# Editing a minibinder against a Winogradskyella PepSY-like protein

The target is a PepSY-like domain-containing protein from Winogradskyella.

Target sequence: MKKLAILAMTILAINFTSCSDDDDAVSMSEVPNEVTLAFETQFPEATDVDYETFNDQYEVDFDLNNVDYEALYDMDGTLVKYKYDILDTDVPQEILTAIINEYDDRPIDDAEILVIDGTNYYQIELDNIPTDDQILFNTDGTVNTTIAYWDS

Starting binder sequence: MSLIVILIIALFALFKLAGRRGRELDTEFIEFLLKKGVSEEEIREIRREYYKNKEELTAEERELFKNARIKRQFSKIAREAMEELMELIKSQ

Computed backbone of the complex, before any changes:
Amino acid sequence: MKKLAILAMTILAINFTSCSDDDDAVSMSEVPNEVTLAFETQFPEATDVDYETFNDQYEVDFDLNNVDYEALYDMDGTLVKYKYDILDTDVPQEILTAIINEYDDRPIDDAEILVIDGTNYYQIELDNIPTDDQILFNTDGTVNTTIAYWDS
Amino acid sequence: MSLIVILIIALFALFKLAGRRGRELDTEFIEFLLKKGVSEEEIREIRREYYKNKEELTAEERELFKNARIKRQFSKIAREAMEELMELIKSQ
């Protein structure tokens, strides 16, 4: 019953606005060829691709194997970083233990892997009032304090 | 469970589907509830119910919620739904 009610309300909300969108996406003519070529080379099977721009950088939202990805490019086509959603069950045990011990086992609302220069970090969003906590973990379960959480 | 609480849970779900803009709306709505005298514990209780329902979702249902294109569409819907529910709560 409760699961069906939430799903039904979500489906009603989707059907209630059948328009496409109004979003911060940019037209393809505004994206440098260096960026689109690099993206298509690095993620050739990507689908549902959308570009956004800010400060001479390009955020690319896309799907790959039913996983939500985002990549950030410089205007010259250099991949700066990318991230993708994971399930809570994919979060390393060291991080789950840290959440239990240091964060009162607060619910995980979102979990992502952030990749910079081939190194994985874990972006964890923990439920809090009035605003969720956004925490970047190293793979060993320690908090990273030098890299900015990528809130997109 | 009252209708208003069900609508709040649905609104929280919609905020989570609306990405970054949804997180801003979530904070705005929680601050509205606090100003109306709803306690943090009451809000946390409603949030616990949301997470309980989220755990019951299948992998396919979770994927629908995380689709990037759906997230962009939800930001406008989420604000409109929030404003309607805020007006309903004000009339209480």

All structures and binding changes here are computed predictions, not measurements.

## The target's N-terminal helix, Pro130 loop and C-terminus

The first candidate puts tyrosine in place of Ala81, a residue in binder helix 4 with no consistent target contact. The predicted consequence is about the same binding, so the starting design stays. Tyr81 reaches target Met9, but the binder shifts and its Lys71 loses a salt bridge to target Asp85, which may offset the gain.

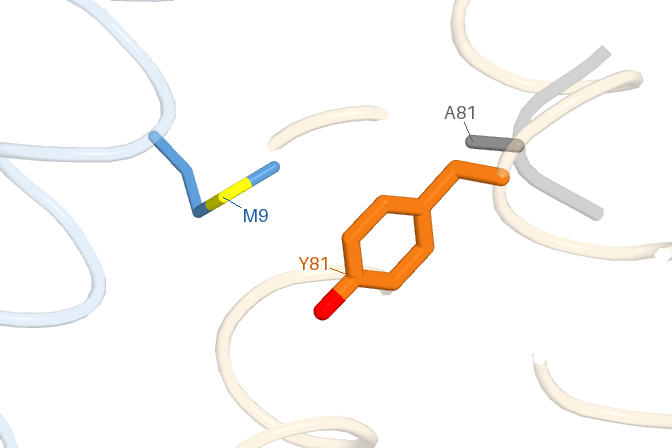
Tyrosine (orange) in place of binder Ala81 (gray), with target Met9 in blue. Dashes in these pictures mark polar contacts in a single prediction; the description keeps to bonds found in a majority of the models.

Next comes arginine in place of Ile30, which sits in binder helix 2 against target Ile129 and Pro130. The edit is flagged for a possible large loss of affinity and is dropped. The binder can no longer be placed reliably. Probably this small nonpolar patch needs a hydrophobic partner, and a long, charged side chain suits it poorly.

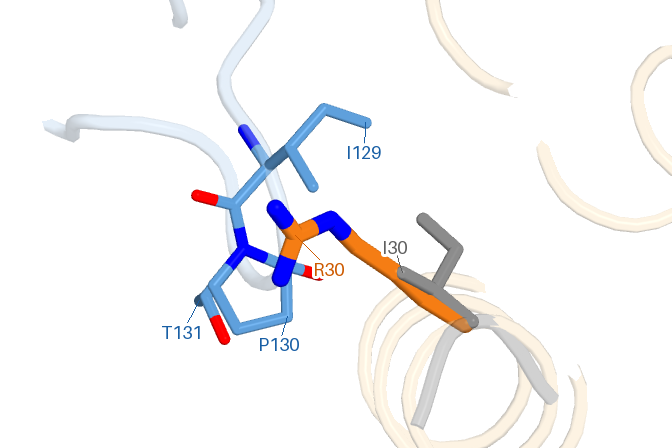
Arginine in place of Ile30, overlaid on the earlier pose beside target Ile129, Pro130 and Thr131.

Also in helix 2, lysine goes in place of Arg20, which rests against the target's last residue, Ser152. This binder is expected to bind about as avidly as the starting design, and Arg20 stays. Lys20 touches both target Asp151 and Ser152, suggesting that either long, positive side chain suits this acidic chain end.

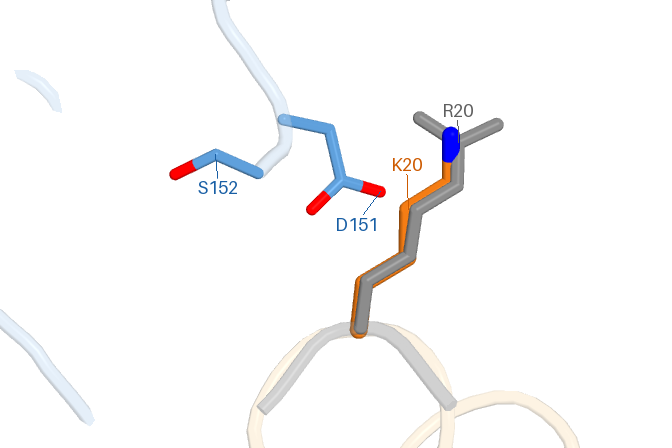
Lysine in place of Arg20, with target Asp151 and Ser152.

The next candidate has methionine in place of Leu57, which has no regular partner in helix 3, and glutamate in place of Phe74, which touches target Ala13 from helix 4. With both in place, the binder roughly matches the starting design in predicted binding, and neither is kept. Met57 grazes target Ile6, while Glu74 lies near the like charge of target Asp22. Binder Lys16 also trades salt bridges to target Asp109 and Asp132 for one to Glu125, so the interface may absorb the edits by rearranging.

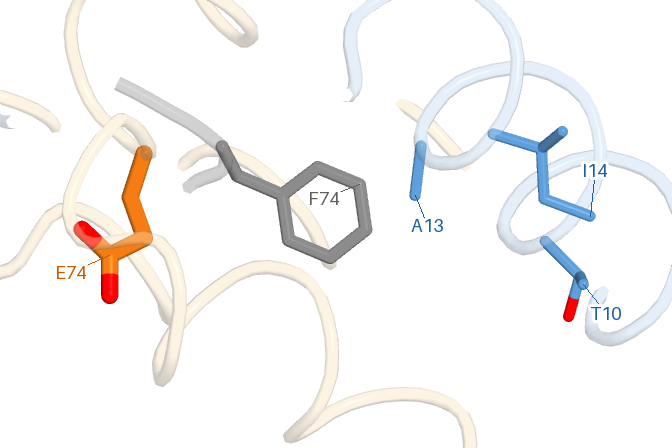
Glutamate in place of Phe74, with target Thr10, Ala13 and Ile14.

Back in helix 2, isoleucine goes in place of Thr27, which leans on target Pro130 and hydrogen bonds to its backbone and to target Thr131. In predicted standing, this candidate falls below the starting design and is dropped. Ile27 touches both residues but has no hydroxyl, and the missing hydrogen bonds are the likely cost. The shifted binder also loses the salt bridges from its Lys71 to target Asp68 and Asp85.

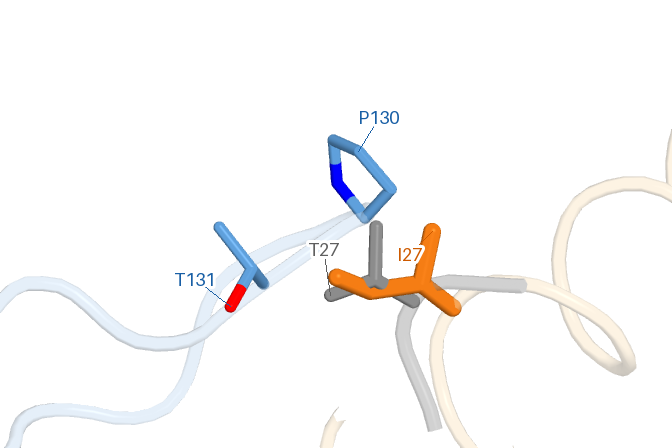
Isoleucine in place of Thr27, with target Pro130 and Thr131.

## Around the target's acidic surface

This candidate combines arginine in place of Tyr51 with tyrosine in place of Ala81. Tyr51, in helix 3, lies against target Pro107 and hydrogen bonds to target Asp109 and Asp127, while Ala81 has no partner. The predicted consequence is stronger binding, and both edits enter the best design so far.

Arg51 keeps the proline contact and forms salt bridges with both aspartates, whereas Tyr81 makes no lasting contact. Since Tyr81 alone changes little, the gain probably comes from giving this acidic pair a positive partner. The binder also shifts, bringing its Glu31 against target Pro130 and letting its Arg47 hydrogen bond to the backbone of target Asn128.

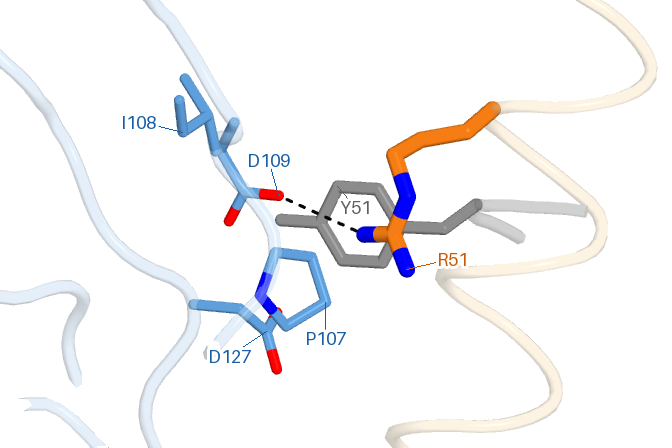
Arginine in place of Tyr51, with target Pro107, Ile108, Asp109 and Asp127.

Next is lysine in place of Arg62, a helix 3 residue with no stable target contact at this stage. The prediction flags little or no change in affinity, and the edit is set aside. Lys62 finds no partner either, and new contacts elsewhere, such as binder Leu14 against target Met9, bring no evident benefit.

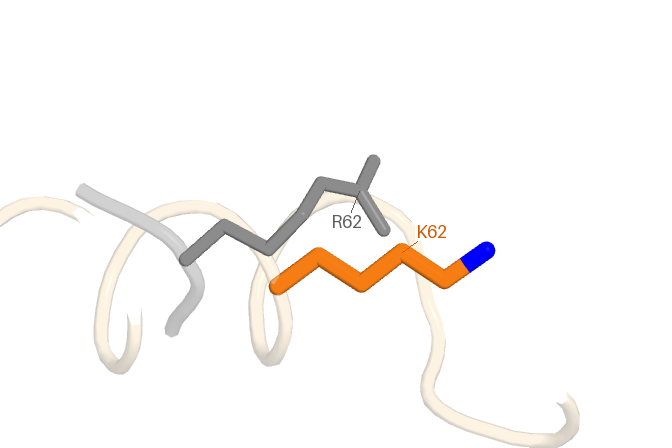
Lysine in place of Arg62, with no target residue near enough to show.

Valine goes in place of the binder's Met1, which has no partner, along with glutamate in place of Arg23, which forms salt bridges from helix 2 to target Glu125 and Asp151. This binder is expected to bind far less avidly than the best design so far and is discarded. Neither new residue engages the target, and binder Arg51 loses its bridge to target Asp127. Reversing a charge beside two carboxylates is the likeliest cause, though the edits are not tested separately.

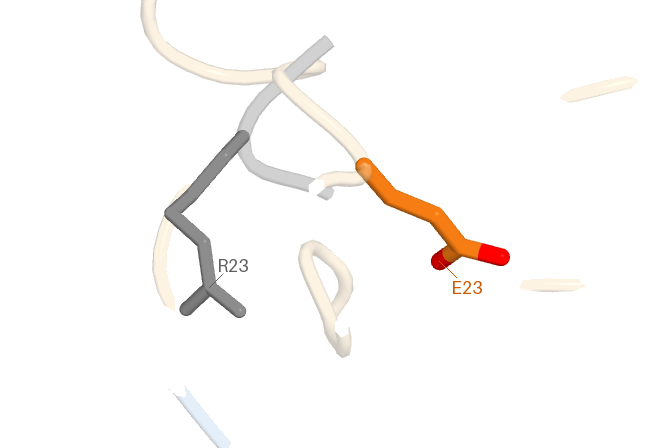
Glutamate in place of Arg23, with the old binder overlaid on the new pose and no target residue near enough to show.

## Along the target's N-terminal segment

In helix 3, glycine goes in place of Asn53, which only brushes target Lys3. With glycine there, the modelled binder performs about as well as the best design so far, and Asn53 stays. Gly53 lies at the edge of contact with target Lys2, Lys3 and Ile6, while binder Ile9 and Ala13 settle against the same target helix. The asparagine side chain seems to contribute little.

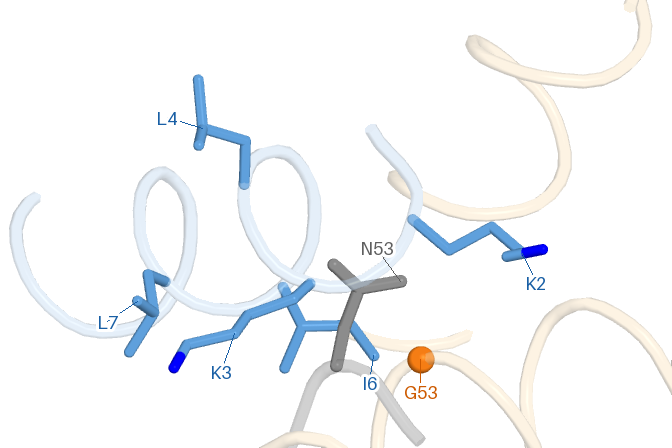
Glycine in place of Asn53, with target Lys2, Lys3, Leu4, Ile6 and Leu7.

The next pair is leucine in place of Arg69 and phenylalanine in place of Gln73. Arg69, in a binder loop, forms a salt bridge with target Asp68, and Gln73, in helix 4, touches target Ser20. The pair's predicted standing is far below the best design so far, and it is dropped. No dependable bound arrangement emerges. Offering hydrophobic groups to polar, acidic surroundings plausibly hurts, but neither edit can be singled out.

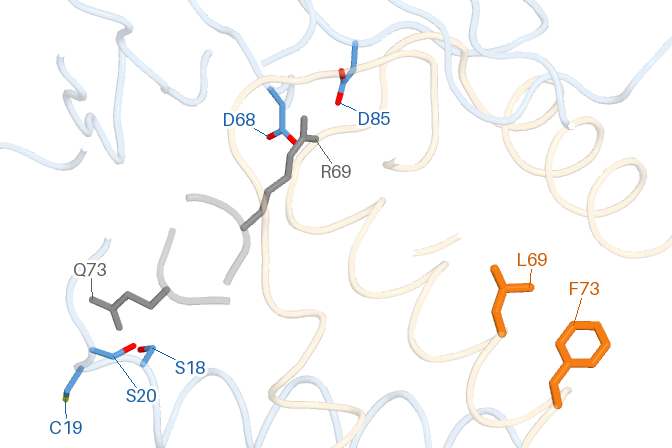
Leucine in place of Arg69 and phenylalanine in place of Gln73, overlaid on the earlier pose with target Ser18, Cys19, Ser20, Asp68 and Asp85.

Another candidate has alanine in place of Glu49, currently without a partner in helix 3, and arginine in place of Ile77, which grazes target Thr17 from helix 4. The computed consequence is much weaker binding, so neither is kept. Ala49 and Arg77 only skim target Met1 and Ser18, respectively, which explains little. The cost may lie in the accompanying shift, which separates binder Arg20 from target Ser152 and breaks the bridge from binder Arg51 to target Asp127.

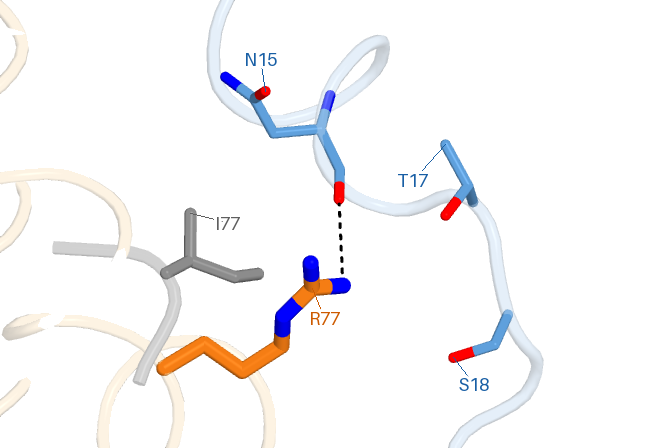
Arginine in place of Ile77, with target Asn15, Thr17 and Ser18.

In helix 1, leucine goes in place of Ala10, which touches target Met9 in the starting design but has no firm contact by now. This edit is flagged for a possible affinity gain and joins the best design so far. Leu10 nestles against target Ala5, Ala8 and Met9, so the larger side chain probably covers a nonpolar helix face that alanine reaches poorly. As the binder moves, its Arg21 and Glu56 gain salt bridges to target Glu52 and Lys2, respectively, while its Lys66 loses one to target Asp63.

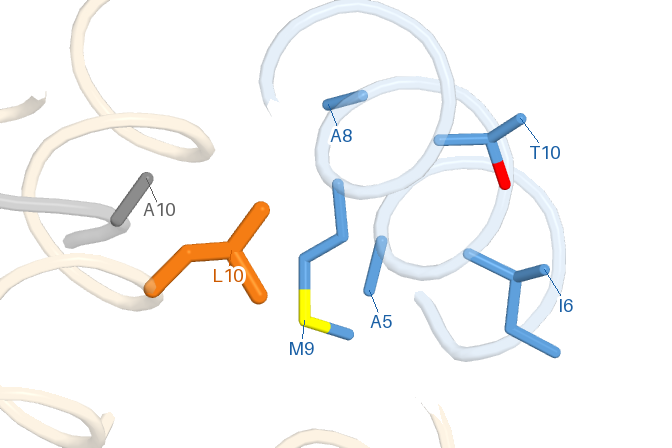
Leucine in place of Ala10, with target Ala5, Ile6, Ala8, Met9 and Thr10.

Next come tryptophan in place of Phe65, a loop residue resting on target Ala13, and arginine in place of Lys76, a helix 4 residue just within reach of target Ser20. This binder is predicted to bind less avidly than the best design so far and is dropped. Neither new side chain holds a contact, and binder Arg21 loses its bridge to target Glu52. The bulkier indole may not fit where the phenyl ring does, although Arg76 could also contribute.

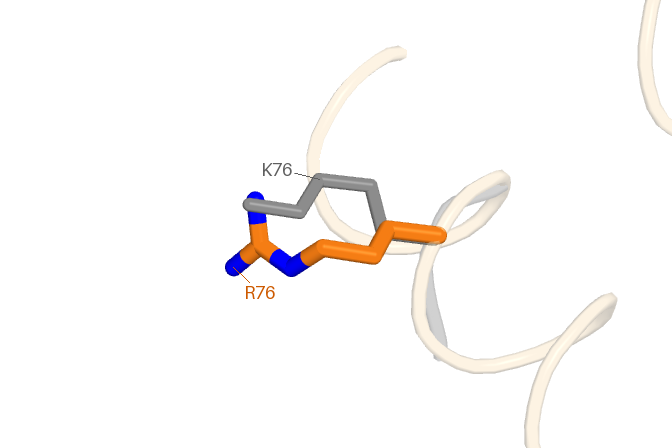
Arginine in place of Lys76, with the old binder overlaid on the new pose and no target residue in drawing range.

## Contacts from binder helices 3 and 4

Lysine in place of Arg62 returns, together with leucine in place of Lys76. Arg62 now forms a salt bridge with target Asp68, and Lys76 still brushes target Ser20. With these edits in place, the binder is predicted to outperform the best design so far, and both carry forward.

Lys62 preserves the bridge, Leu76 grazes target Asp21, and binder Glu55 comes to rest on target Leu87. The earlier neutral result for Lys62 hints that Leu76 matters, perhaps because leucine favors a helix. That result comes from a different background, however, and the contacts offer no clear explanation.

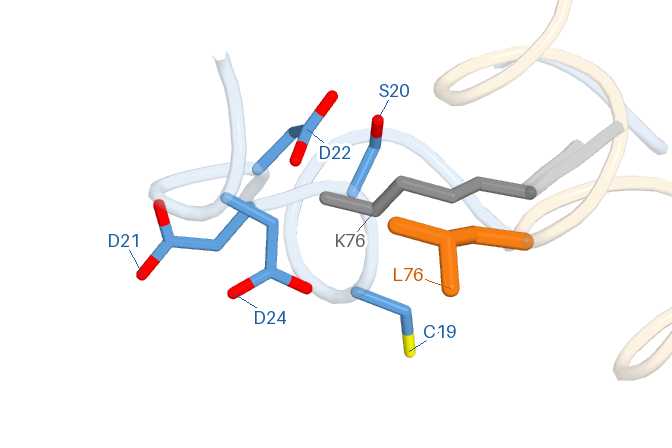
Leucine in place of Lys76, with target Cys19, Ser20, Asp21, Asp22 and Asp24.

Tyrosine then goes in place of Glu55, the helix 3 residue against target Leu87. The candidate's computed standing is far below the best design so far, so Glu55 stays. Tyr55 finds no partner. Binder Lys54 loses its hydrogen bond to the backbone of target Asp109, binder Lys62 its bridge to target Asp68, and binder Leu64 its contact with target Thr10. The ring may be hard to accommodate here, loosening contacts along the helix.

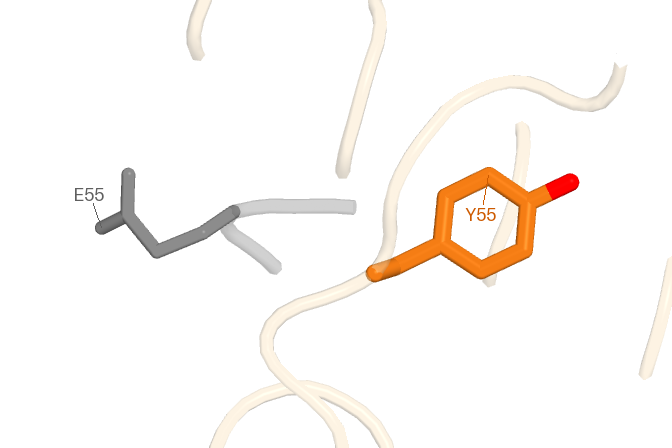
Tyrosine in place of Glu55, with the old binder overlaid on the new pose and no target residue near enough to show.

The next candidate has alanine in place of Arg48 in helix 3 and tyrosine in place of Ser75 in helix 4. Neither original residue consistently touches the target. The prediction flags a possible large affinity loss, and the pair is dropped. The new residues make no lasting contact either, yet binder Glu55, Lys62 and Leu64 lose their respective contacts with target Leu87, Asp68 and Thr10. The effect appears indirect, arising from how the binder sits.

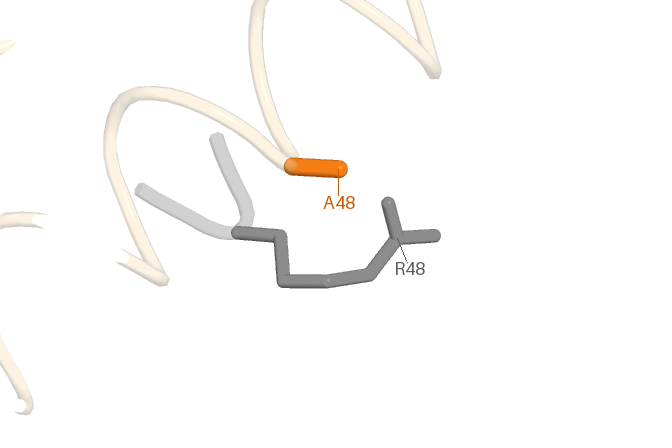
Alanine in place of Arg48, with no target residue in drawing range.

Lysine in place of Arg47 comes with alanine in place of Glu84. From helix 3, Arg47 bridges to target Asp127 and Asp132 and hydrogen bonds to the backbone of target Asn128, while Glu84 in helix 4 touches target Phe16. This binder is expected to bind about as avidly as the best design so far, which stays unchanged. Lys47 lacks the hydrogen bond but keeps both bridges and adds one to target Asp109, and Ala84 is out of contact. Positive charge seems to be the main requirement at position 47.

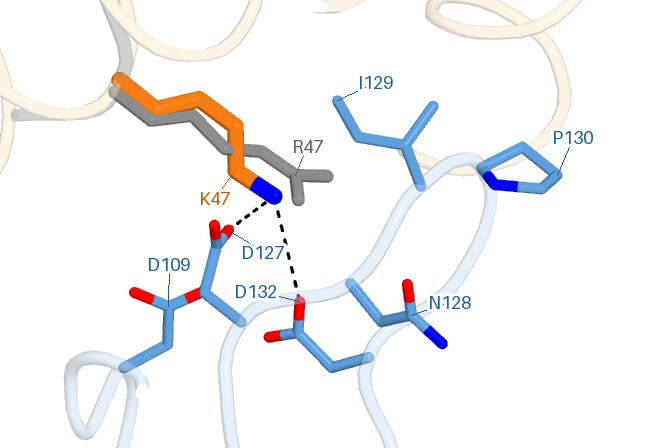
Lysine in place of Arg47, with target Asp109, Asp127, Asn128, Ile129, Pro130 and Asp132.

Alanine in place of the partnerless Arg48 is tried again, now with alanine in place of Asn67, a loop residue skimming target Ser20. The predicted consequence is preserved binding, and neither edit is adopted. Neither alanine engages the target. Because losing Arg48 is tolerated here, Tyr75 becomes the likelier cause of the earlier pair's large drop.

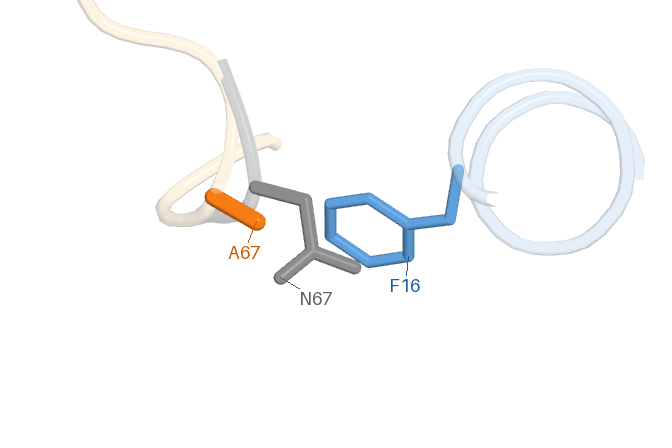
Alanine in place of Asn67, with the old binder overlaid on the new pose and target Phe16 shown.

## The whole interface

The best design overall has leucine in place of Ala10, arginine in place of Tyr51, lysine in place of Arg62, leucine in place of Lys76 and tyrosine in place of Ala81. It is predicted to bind far better than the starting design, and its interface is modelled with confidence.

Final binder sequence: MSLIVILIILLFALFKLAGRRGRELDTEFIEFLLKKGVSEEEIREIRREYRKNKEELTAEEKELFKNARIKRQFSLIAREYMEELMELIKSQ

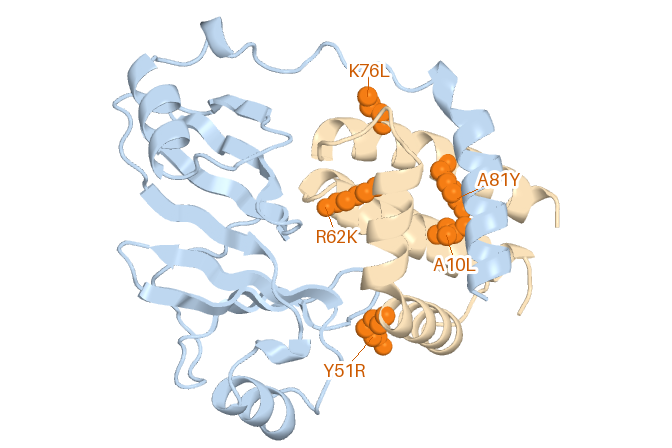
The final complex, with the target in pale blue, the binder in pale orange and side chains that differ from the start as orange spheres.

The predictions chiefly favor positive side chains facing the target's carboxylates. On the binder, that means Arg51 for target Asp109 and Asp127, Arg23 for target Glu125 and Asp151, and arginine or lysine at 47 for target Asp127 and Asp132. Either basic residue also appears to serve at binder positions 20 and 62.

They also favor matching two nonpolar patches. Along the target's N-terminal helix, binder Leu10 meets Met9, supported by binder Leu64, Phe65 and Tyr81. At target Ile129 and Pro130, binder Ile43 and Ile30 supply hydrophobic contact, with binder Thr27 hydrogen bonding alongside.

The predictions argue against arginine at binder position 30, losing the hydroxyl at 27, and tyrosine in place of Glu55. Less certainly, since the evidence comes from paired edits, they disfavor an acid at 23, hydrophobic residues at 69 and 73, tryptophan at 65 with arginine at 76, alanine at 49 with arginine at 77, and tyrosine at 75.